# Tuning a minibinder against a calycin-like domain

The surface covered by this binder is a patch of strands and loops, rich in aromatic side chains, on a calycin-like domain-containing protein from Prevotellaceae. The binder, a 63-residue miniprotein, faced it with its second and third helices.

Target sequence: MNTVKGLIWMMMMAVAFTACSSDDESAPLTLNSLAGDFIGEASGTLVSINEKGEERSQDVTPQGTETATVKVNDDGTVTLKQPTFYVGKSAYPGAIIYKIPATLTDNVITFSIKDYGSMNGIYTVAGDLNGKYQDNRLILDYTFKHAGQMVGTIHFEGIRK

Starting binder: MTLGELKRYLYDKLKPFGNVSVFYFILSNALQNKKYEGMSDEEFKAFLKKEVEEQVARQKANQ

Folding the sequences together gives this model.
Amino acid sequence: MNTVKGLIWMMMMAVAFTACSSDDESAPLTLNSLAGDFIGEASGTLVSINEKGEERSQDVTPQGTETATVKVNDDGTVTLKQPTFYVGKSAYPGAIIYKIPATLTDNVITFSIKDYGSMNGIYTVAGDLNGKYQDNRLILDYTFKHAGQMVGTIHFEGIRK
Amino acid sequence: MTLGELKRYLYDKLKPFGNVSVFYFILSNALQNKKYEGMSDEEFKAFLKKEVEEQVARQKANQ
Repeated sequence: MNTVKGLIWMMMMAVAFTACSSDDESAPLTLNSLAGDFIGEASGTLVSINEKGEERSQDVTPQGTETATVKVNDDGTVTLKQPTFYVGKSAYPGAIIYKIPATLTDNVITFSIKDYGSMNGIYTVAGDLNGKYQDNRLILDYTFKHAGQMVGTIHFEGIRK
Repeated sequence: MTLGELKRYLYDKLKPFGNVSVFYFILSNALQNKKYEGMSDEEFKAFLKKEVEEQVARQKANQ
């Protein structure tokens, strides 16, 4: 164990002396590295039903200001605030997804959950989510269904704010 | 104001912009936030009002 600790210490010392901006180049990635705010773009498709009961499909238009927030829970799961996304002039607030399982492998953190969401009265938000964090980039791919009135497929890419 | 009166008032504020589906999405997400934040009914009404009024302001700015 002392040899492994010595190697880790040397790597961390080298990063401390050479990394002026404290980027992630030499720092060990941990699950806690995921925590924080990410700013970027949300894109995708929203299928909705208008007042006349007609279905329509609209593009989610990236604004460049979309923010996702990640907390890492004490048990190693992730709580995610999904970004607000934009369709035309409308802003659709993101859902809060609790206790998402996460795995760290080879400098990549992934976190995924199926059938997330809750039954809140007559308006249910449910879907599947896949998240990936690598190289200070957060990528989210998720779906949701809202009470038979909206079905969305969202892709988010962001960098640490 | 009752929650029903508030919902009607806020719906009517969004209706002129043509996409009332967004109201129900905001309401659904607000209900999720009420549950997970443990909001009182009065806190929930204030949160919902704020969320819808921000939506209205955005849509007016983009007209």

Every structure and binding outcome here came from computation, not from experiment. Each variant was built on the running best and compared with it.

## Gln59Tyr

Against the starting design, Gln59Tyr was at a large disadvantage in predicted binding. In helix 3, Gln59 had rested against the target's Lys89 and hydrogen-bonded to its Ser90. The variant could not be placed reliably on the target, perhaps because a rigid ring cannot stand in for a flexible amide here.

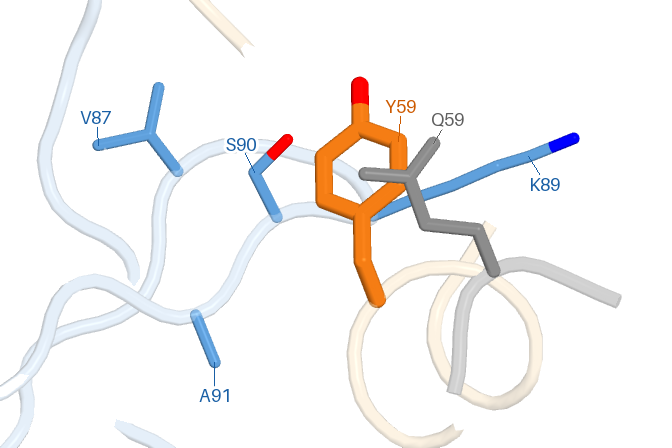
Gln59Tyr overlaid on the earlier pose near the target's Lys89 and Ser90, with the old side chain gray, the new one orange and target residues blue. Only one of the repeated predictions is pictured each time, with dashes for its possible hydrogen bonds; the text follows the consensus of the predictions, so the two can differ.

## Gln32His

Under Gln32His, predicted affinity went up sharply. Like the glutamine, this helix 2 histidine hydrogen-bonded to the backbone of the target's Ile96, but it also bonded to Ser118 and nestled against Gly117 and Val125. A compact ring with two polar nitrogens probably suits a site offering both hydrogen bonds and nonpolar contact. This became the running best.

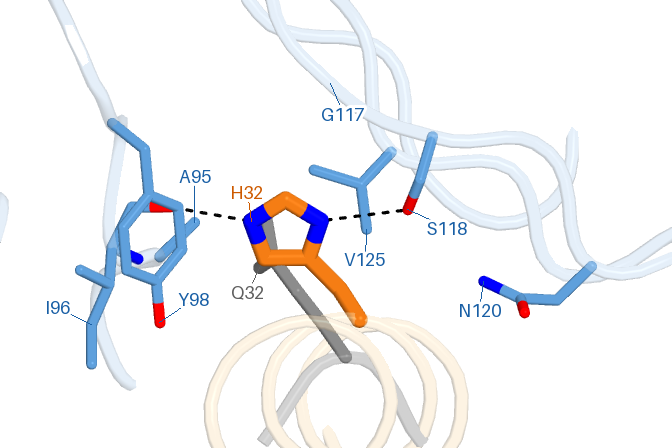
Gln32His with the target's Ile96, Gly117, Ser118 and Val125.

## Glu43Tyr + Arg58Met

With Glu43Tyr + Arg58Met, modelled binding was essentially unaffected. Both sit in helix 3, where position 43 had no lasting target contact either way. Methionine kept Arg58's contact with the target's Ala91 but lost Tyr86 and Lys89, including a backbone hydrogen bond. Those contacts may be dispensable, unless Tyr43 compensated. The pair was not kept.

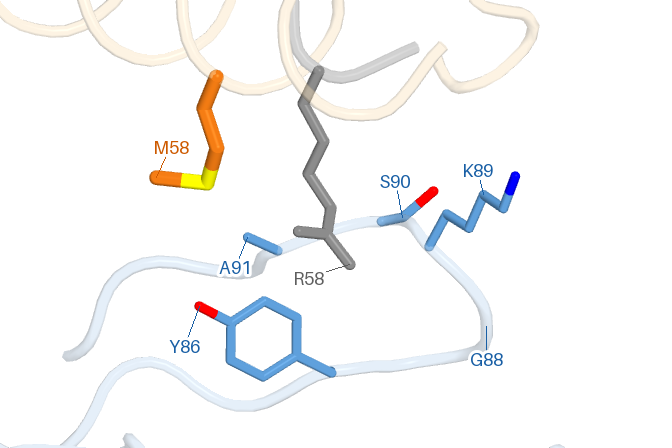
Arg58Met near the target's Tyr86, Lys89 and Ala91.

## Leu31Ile + Ala46Ile

The Leu31Ile + Ala46Ile binder was predicted to bind much more weakly than the running best. In helix 2, Ile31 still met the target's Tyr123 but no longer Asn120, while position 46 in helix 3 stayed off the interface. The binder's His32 also lost Ser118 and Val125, and its Phe25 lost His146. Either substitution could have unsettled helix 2.

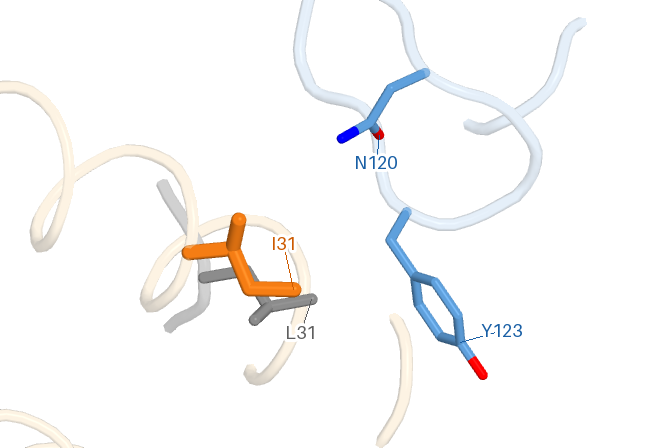
Leu31Ile beside the target's Asn120 and Tyr123.

## Phe25Val + Gln59Tyr

For Phe25Val + Gln59Tyr, expected affinity fell steeply. Phe25, in helix 2, had lain among the target's Phe85, Tyr92, Pro93, Phe144, His146 and Met150, a cluster that valine is probably too small to fill. No dependable complex emerged, but Gln59Tyr had already done that alone, so valine's share was unclear.

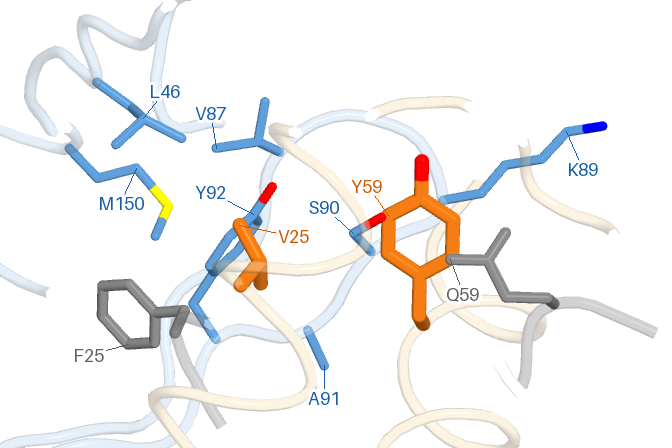
Phe25Val + Gln59Tyr overlaid on the earlier pose, with the target's Lys89, Ser90, Tyr92 and Met150.

## Asn19Gln + Met39Trp

Asn19Gln + Met39Trp was a predicted improvement on the target. In helix 2, Asn19 had hydrogen-bonded to the target's Ser90 and Tyr92. The longer glutamine gave up Tyr92 but both bonded to and leaned against Ser90. Loop position 39 made no persistent target contact before or after. The credit could not be divided, and both were carried forward.

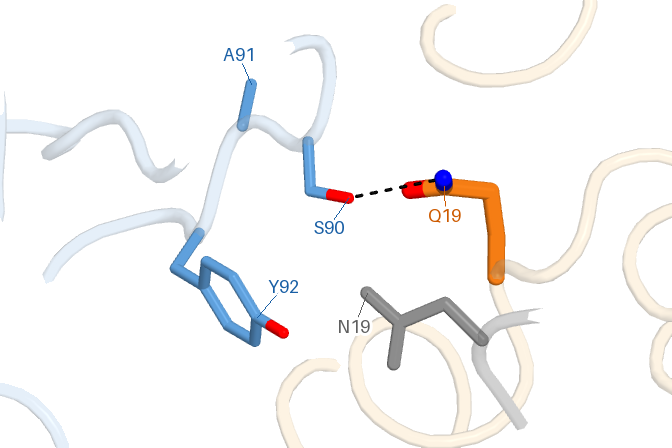
Asn19Gln with the target's Ser90 and Tyr92.

## His32Asn + Asn33Leu

Between His32Asn + Asn33Leu and the running best, the predicted advantage lay heavily with the running best. The variant had no trustworthy binding position. Asparagine may be too short to bridge the target's Ile96 and Ser118 as histidine did, though leucine also replaced a polar neighbour that had grazed the target's Ile96 and Tyr98.

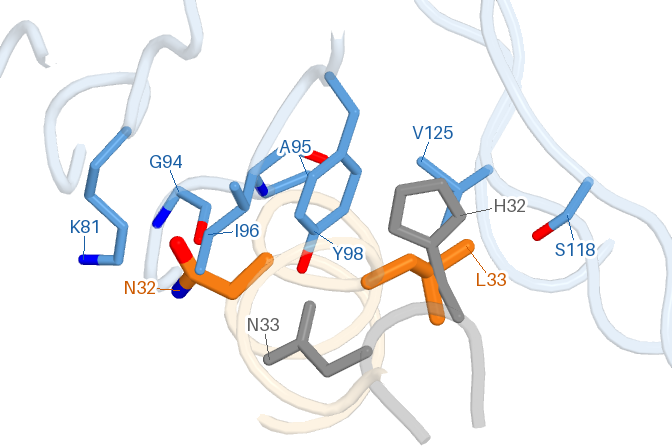
His32Asn + Asn33Leu overlaid on the earlier pose, near the target's Ile96, Tyr98 and Ser118.

## Lys7Ile + Phe44Ile

Under Lys7Ile + Phe44Ile, computed affinity went down a long way. Neither position, in helices 1 and 3 respectively, held a target contact. Yet the binder's His32 lost the target's Gly117 and Ser118, and its Leu31 lost Asn120, while its Tyr36 picked up Gly117. The effect was presumably indirect, through the binder's own fold.

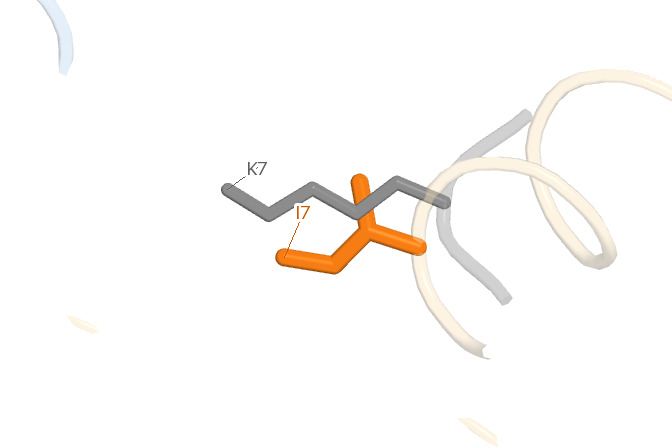
Lys7Ile, with no target residue close enough to draw.

## Val22Ile + Asn33Glu

With Val22Ile + Asn33Glu, predicted binding suffered badly. Both helix 2 residues gained contact: Ile22 added the target's Ser90 to Tyr92, and Glu33 settled against its Ile96. However, the binder's His32 let go of Ser118 and Val125, which may have outweighed these local gains.

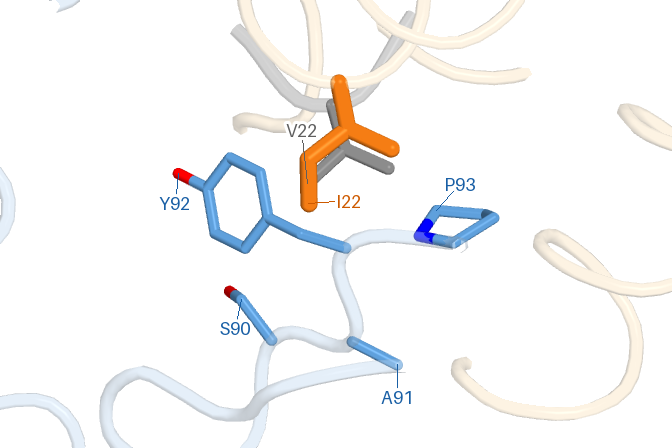
Val22Ile near the target's Ser90 and Tyr92.

## Leu31Met + Asn62Asp

The Leu31Met + Asn62Asp binder was expected to bind far more weakly. Met31 kept the target's Tyr123 but not Asn120. Near the end of helix 3, Asp62 only brushed the target's Lys89, as asparagine had, despite the complementary charge. Again the binder's His32 lost Ser118 and Val125.

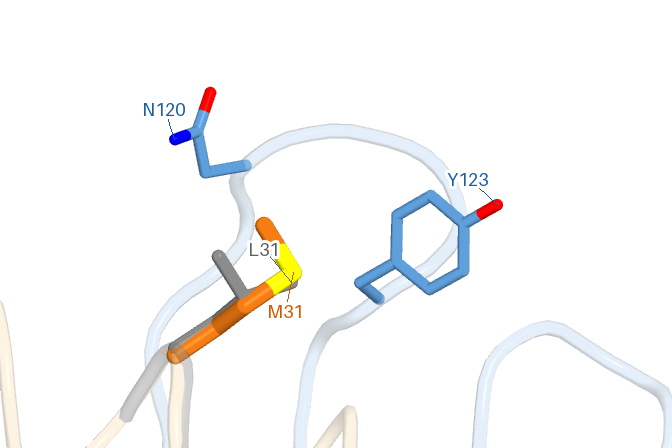
Leu31Met by the target's Asn120 and Tyr123, with the old binder overlaid on the new pose.

## Ser21Trp + Val22Thr

For Ser21Trp + Val22Thr, modelled affinity dropped sharply. Both helix 2 positions had engaged the target's Tyr92, serine through a hydrogen bond and valine through nonpolar contact. The variant's placement was uncertain. Tryptophan's bulk or threonine's polarity could have spoiled the fit around that ring.

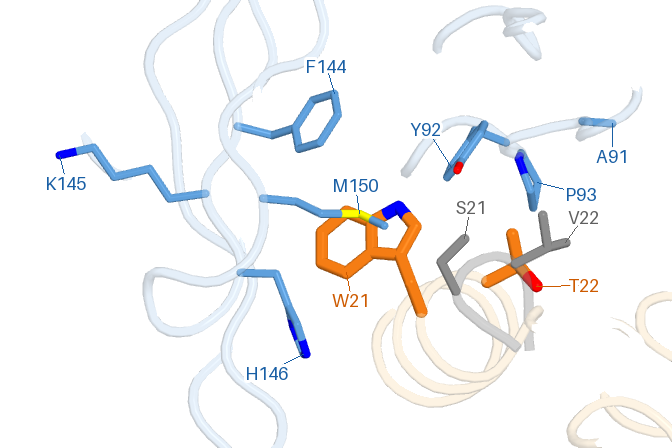
Ser21Trp + Val22Thr near the target's Tyr92, His146 and Met150.

## Asn29Ser + Gln59Glu

Asn29Ser + Gln59Glu brought a large predicted impairment. In helix 2, Asn29 had hydrogen-bonded to the target's His146 and the backbone of Pro93 and Gly94, while Gln59 bonded to the backbone of its Lys89. Serine has less reach, and glutamate lacks the amide's hydrogen-bond donor. Either could explain why no convincing complex formed.

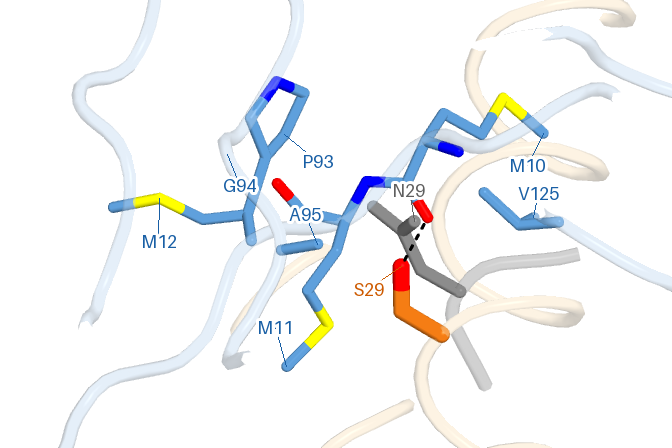
Asn29Ser with the target's Pro93, Gly94 and Ala95.

## Leu31Ile + Asn62Ile

Against the running best, Leu31Ile + Asn62Ile had a large advantage in predicted binding. Ile31 again touched the target's Tyr123 without Asn120. Ile62 lay against the target's Lys89, which asparagine had only skimmed, plausibly using the lysine's hydrocarbon stem. The binder's Ser28 also regained contact with Tyr123, and its Asn33 hydrogen-bonded to Tyr98.

Leu31Ile had fared poorly with a different partner on an earlier background, so neither isoleucine earned sole credit. Both were carried forward.

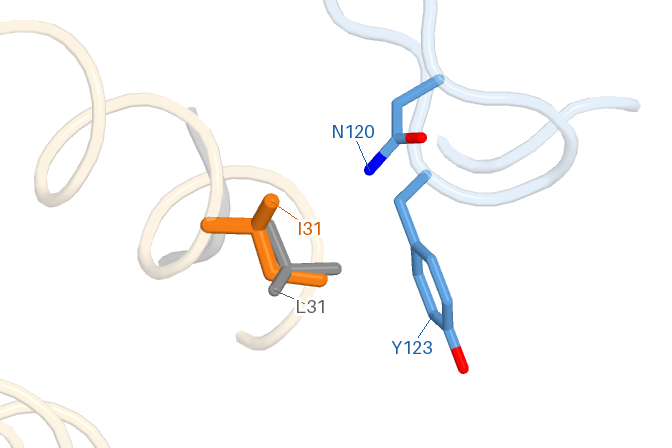
Leu31Ile with the target's Asn120 and Tyr123.

## Phe25Gln

Under Phe25Gln, predicted affinity went down steeply, and the binder lacked a credible position on the target. This lone substitution isolated Phe25's importance. A polar amide is probably a poor replacement for a ring surrounded by the target's Phe85, Tyr92, Phe144, His146 and Met150.

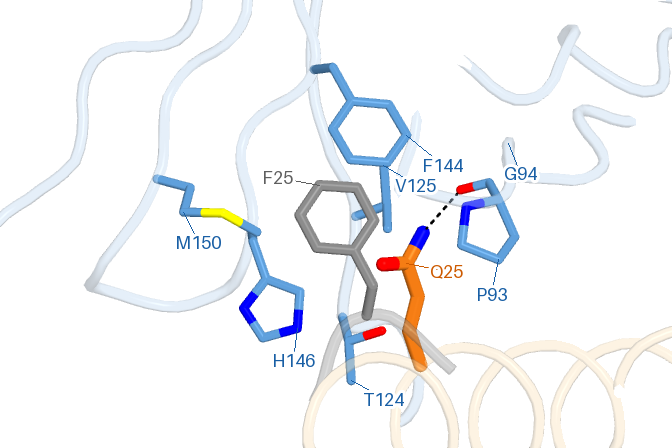
Phe25Gln near the target's Phe144, His146 and Met150.

## Leu27Ala + Arg58Asn

With Leu27Ala + Arg58Asn, computed binding suffered greatly. In helix 2, alanine lost leucine's contact with the target's Tyr123, while Asn58 kept Tyr86 but not Ala91 or Lys89. The binder shifted, breaking hydrogen bonds from its Gln19 and Ser21 to the target's Ser90 and Tyr92. Shortening side chains on both helices may have let it slide.

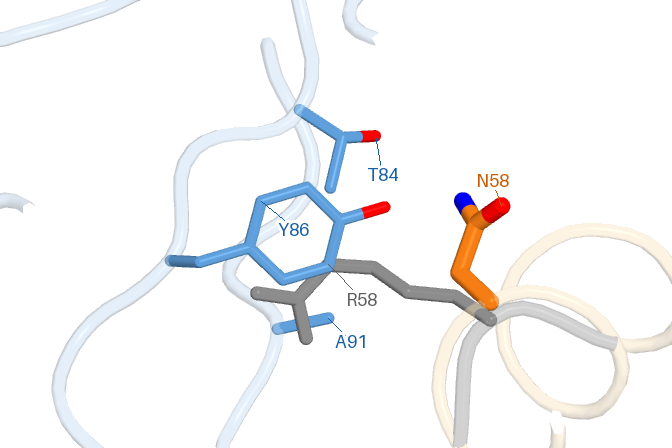
Arg58Asn near the target's Tyr86 and Ala91, with the old binder overlaid on the new pose.

## Glu37Met + Glu51Met

The Glu37Met + Glu51Met binder was predicted to bind much more weakly, and its position on the target was unresolved. Glu37 in helix 2 had touched and hydrogen-bonded to the target's Tyr98, whereas Glu51 in helix 3 only grazed its Pro93. Methionine is a poor hydrogen-bond partner, making the Tyr98 bond a plausible casualty.

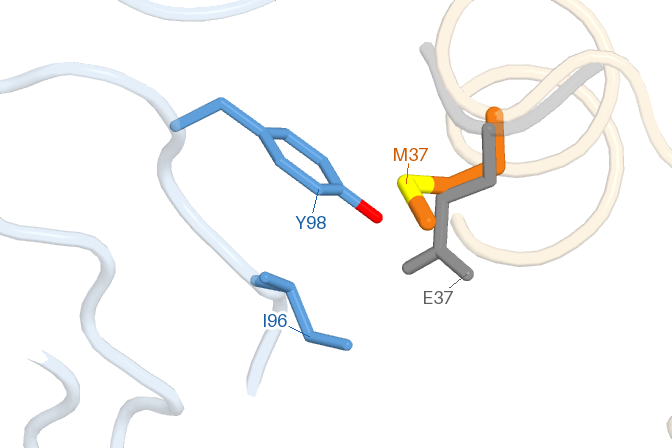
Glu37Met overlaid on the earlier pose, beside the target's Ile96 and Tyr98.

## Phe25Leu + Leu27Ala

For Phe25Leu + Leu27Ala, expected affinity fell a long way. Leu25 retained the target's Tyr92 and His146 but lost Phe85, Phe144 and Met150, while Ala27 still touched its Tyr123. Although alanine may have contributed, being hydrophobic did not seem sufficient at position 25 without phenylalanine's size and shape.

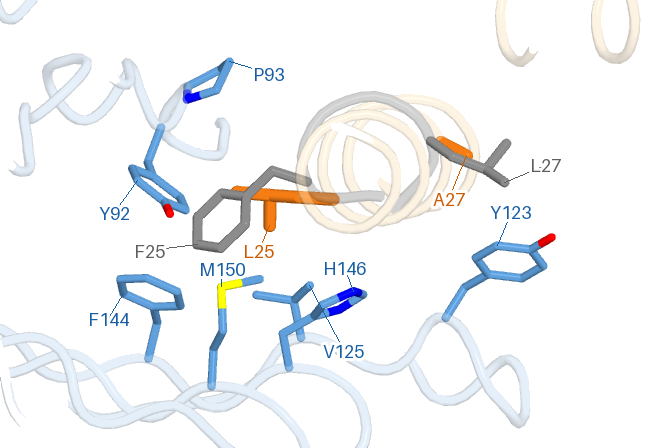
Phe25Leu + Leu27Ala with the target's Tyr92, Tyr123, Phe144, His146 and Met150.

## Val22Trp + Ile62Glu

Val22Trp + Ile62Glu meant a major predicted impairment. Trp22 kept the target's Tyr92 and added a hydrogen bond to its Ala91 backbone, and Glu62 still touched Lys89. But the binder's Ser21 lost Tyr92 altogether, suggesting that the large indole crowded its neighbour. Glutamate's part could not be separated.

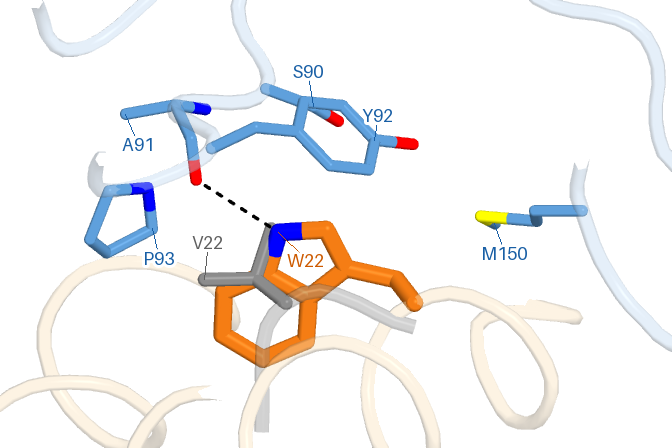
Val22Trp near the target's Ala91 and Tyr92.

## What this target wants

The overall best carried Asn19Gln + Leu31Ile + Gln32His + Met39Trp + Asn62Ile. It was predicted to bind far better than the start, with a confidently modelled interface.

Final binder: MTLGELKRYLYDKLKPFGQVSVFYFILSNAIHNKKYEGWSDEEFKAFLKKEVEEQVARQKAIQ

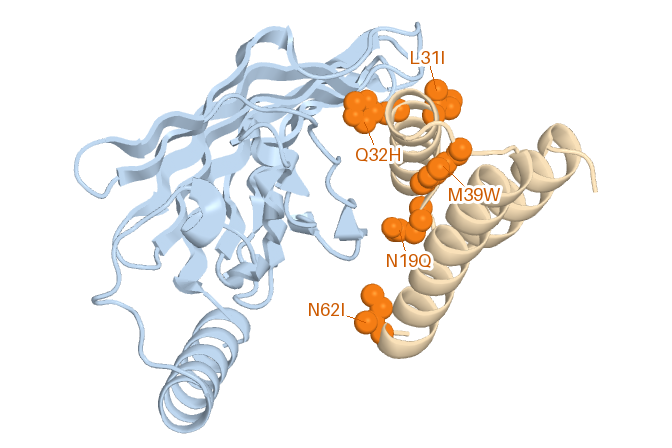
The final complex, with the target pale blue, the binder pale orange and side chains that differ from the start as orange spheres.

The predictions most clearly favor three binder residues, each tested alone: phenylalanine at 25, within the target's aromatic cluster; histidine at 32, bridging the target's Ile96 and Ser118; and glutamine rather than tyrosine at 59, beside its Lys89.

With less certainty, since the evidence came from pairs, they favor small residues at binder positions 21 and 22 against the target's Tyr92, and aliphatic ones at 27 and 31 against its Tyr123. They also favor hydrogen-bonding side chains at 19, 29 and 37, and isoleucine at 62. Position 58 appeared to tolerate methionine.

The predictions disfavor shrinking Phe25 or making it polar, adding bulk near the target's Tyr92, and assuming that an acid near its Lys89 will help. Even substitutions away from the interface deserve caution, since every variant seen to break the bond between the binder's His32 and the target's Ser118 without changing the histidine was predicted to bind far worse.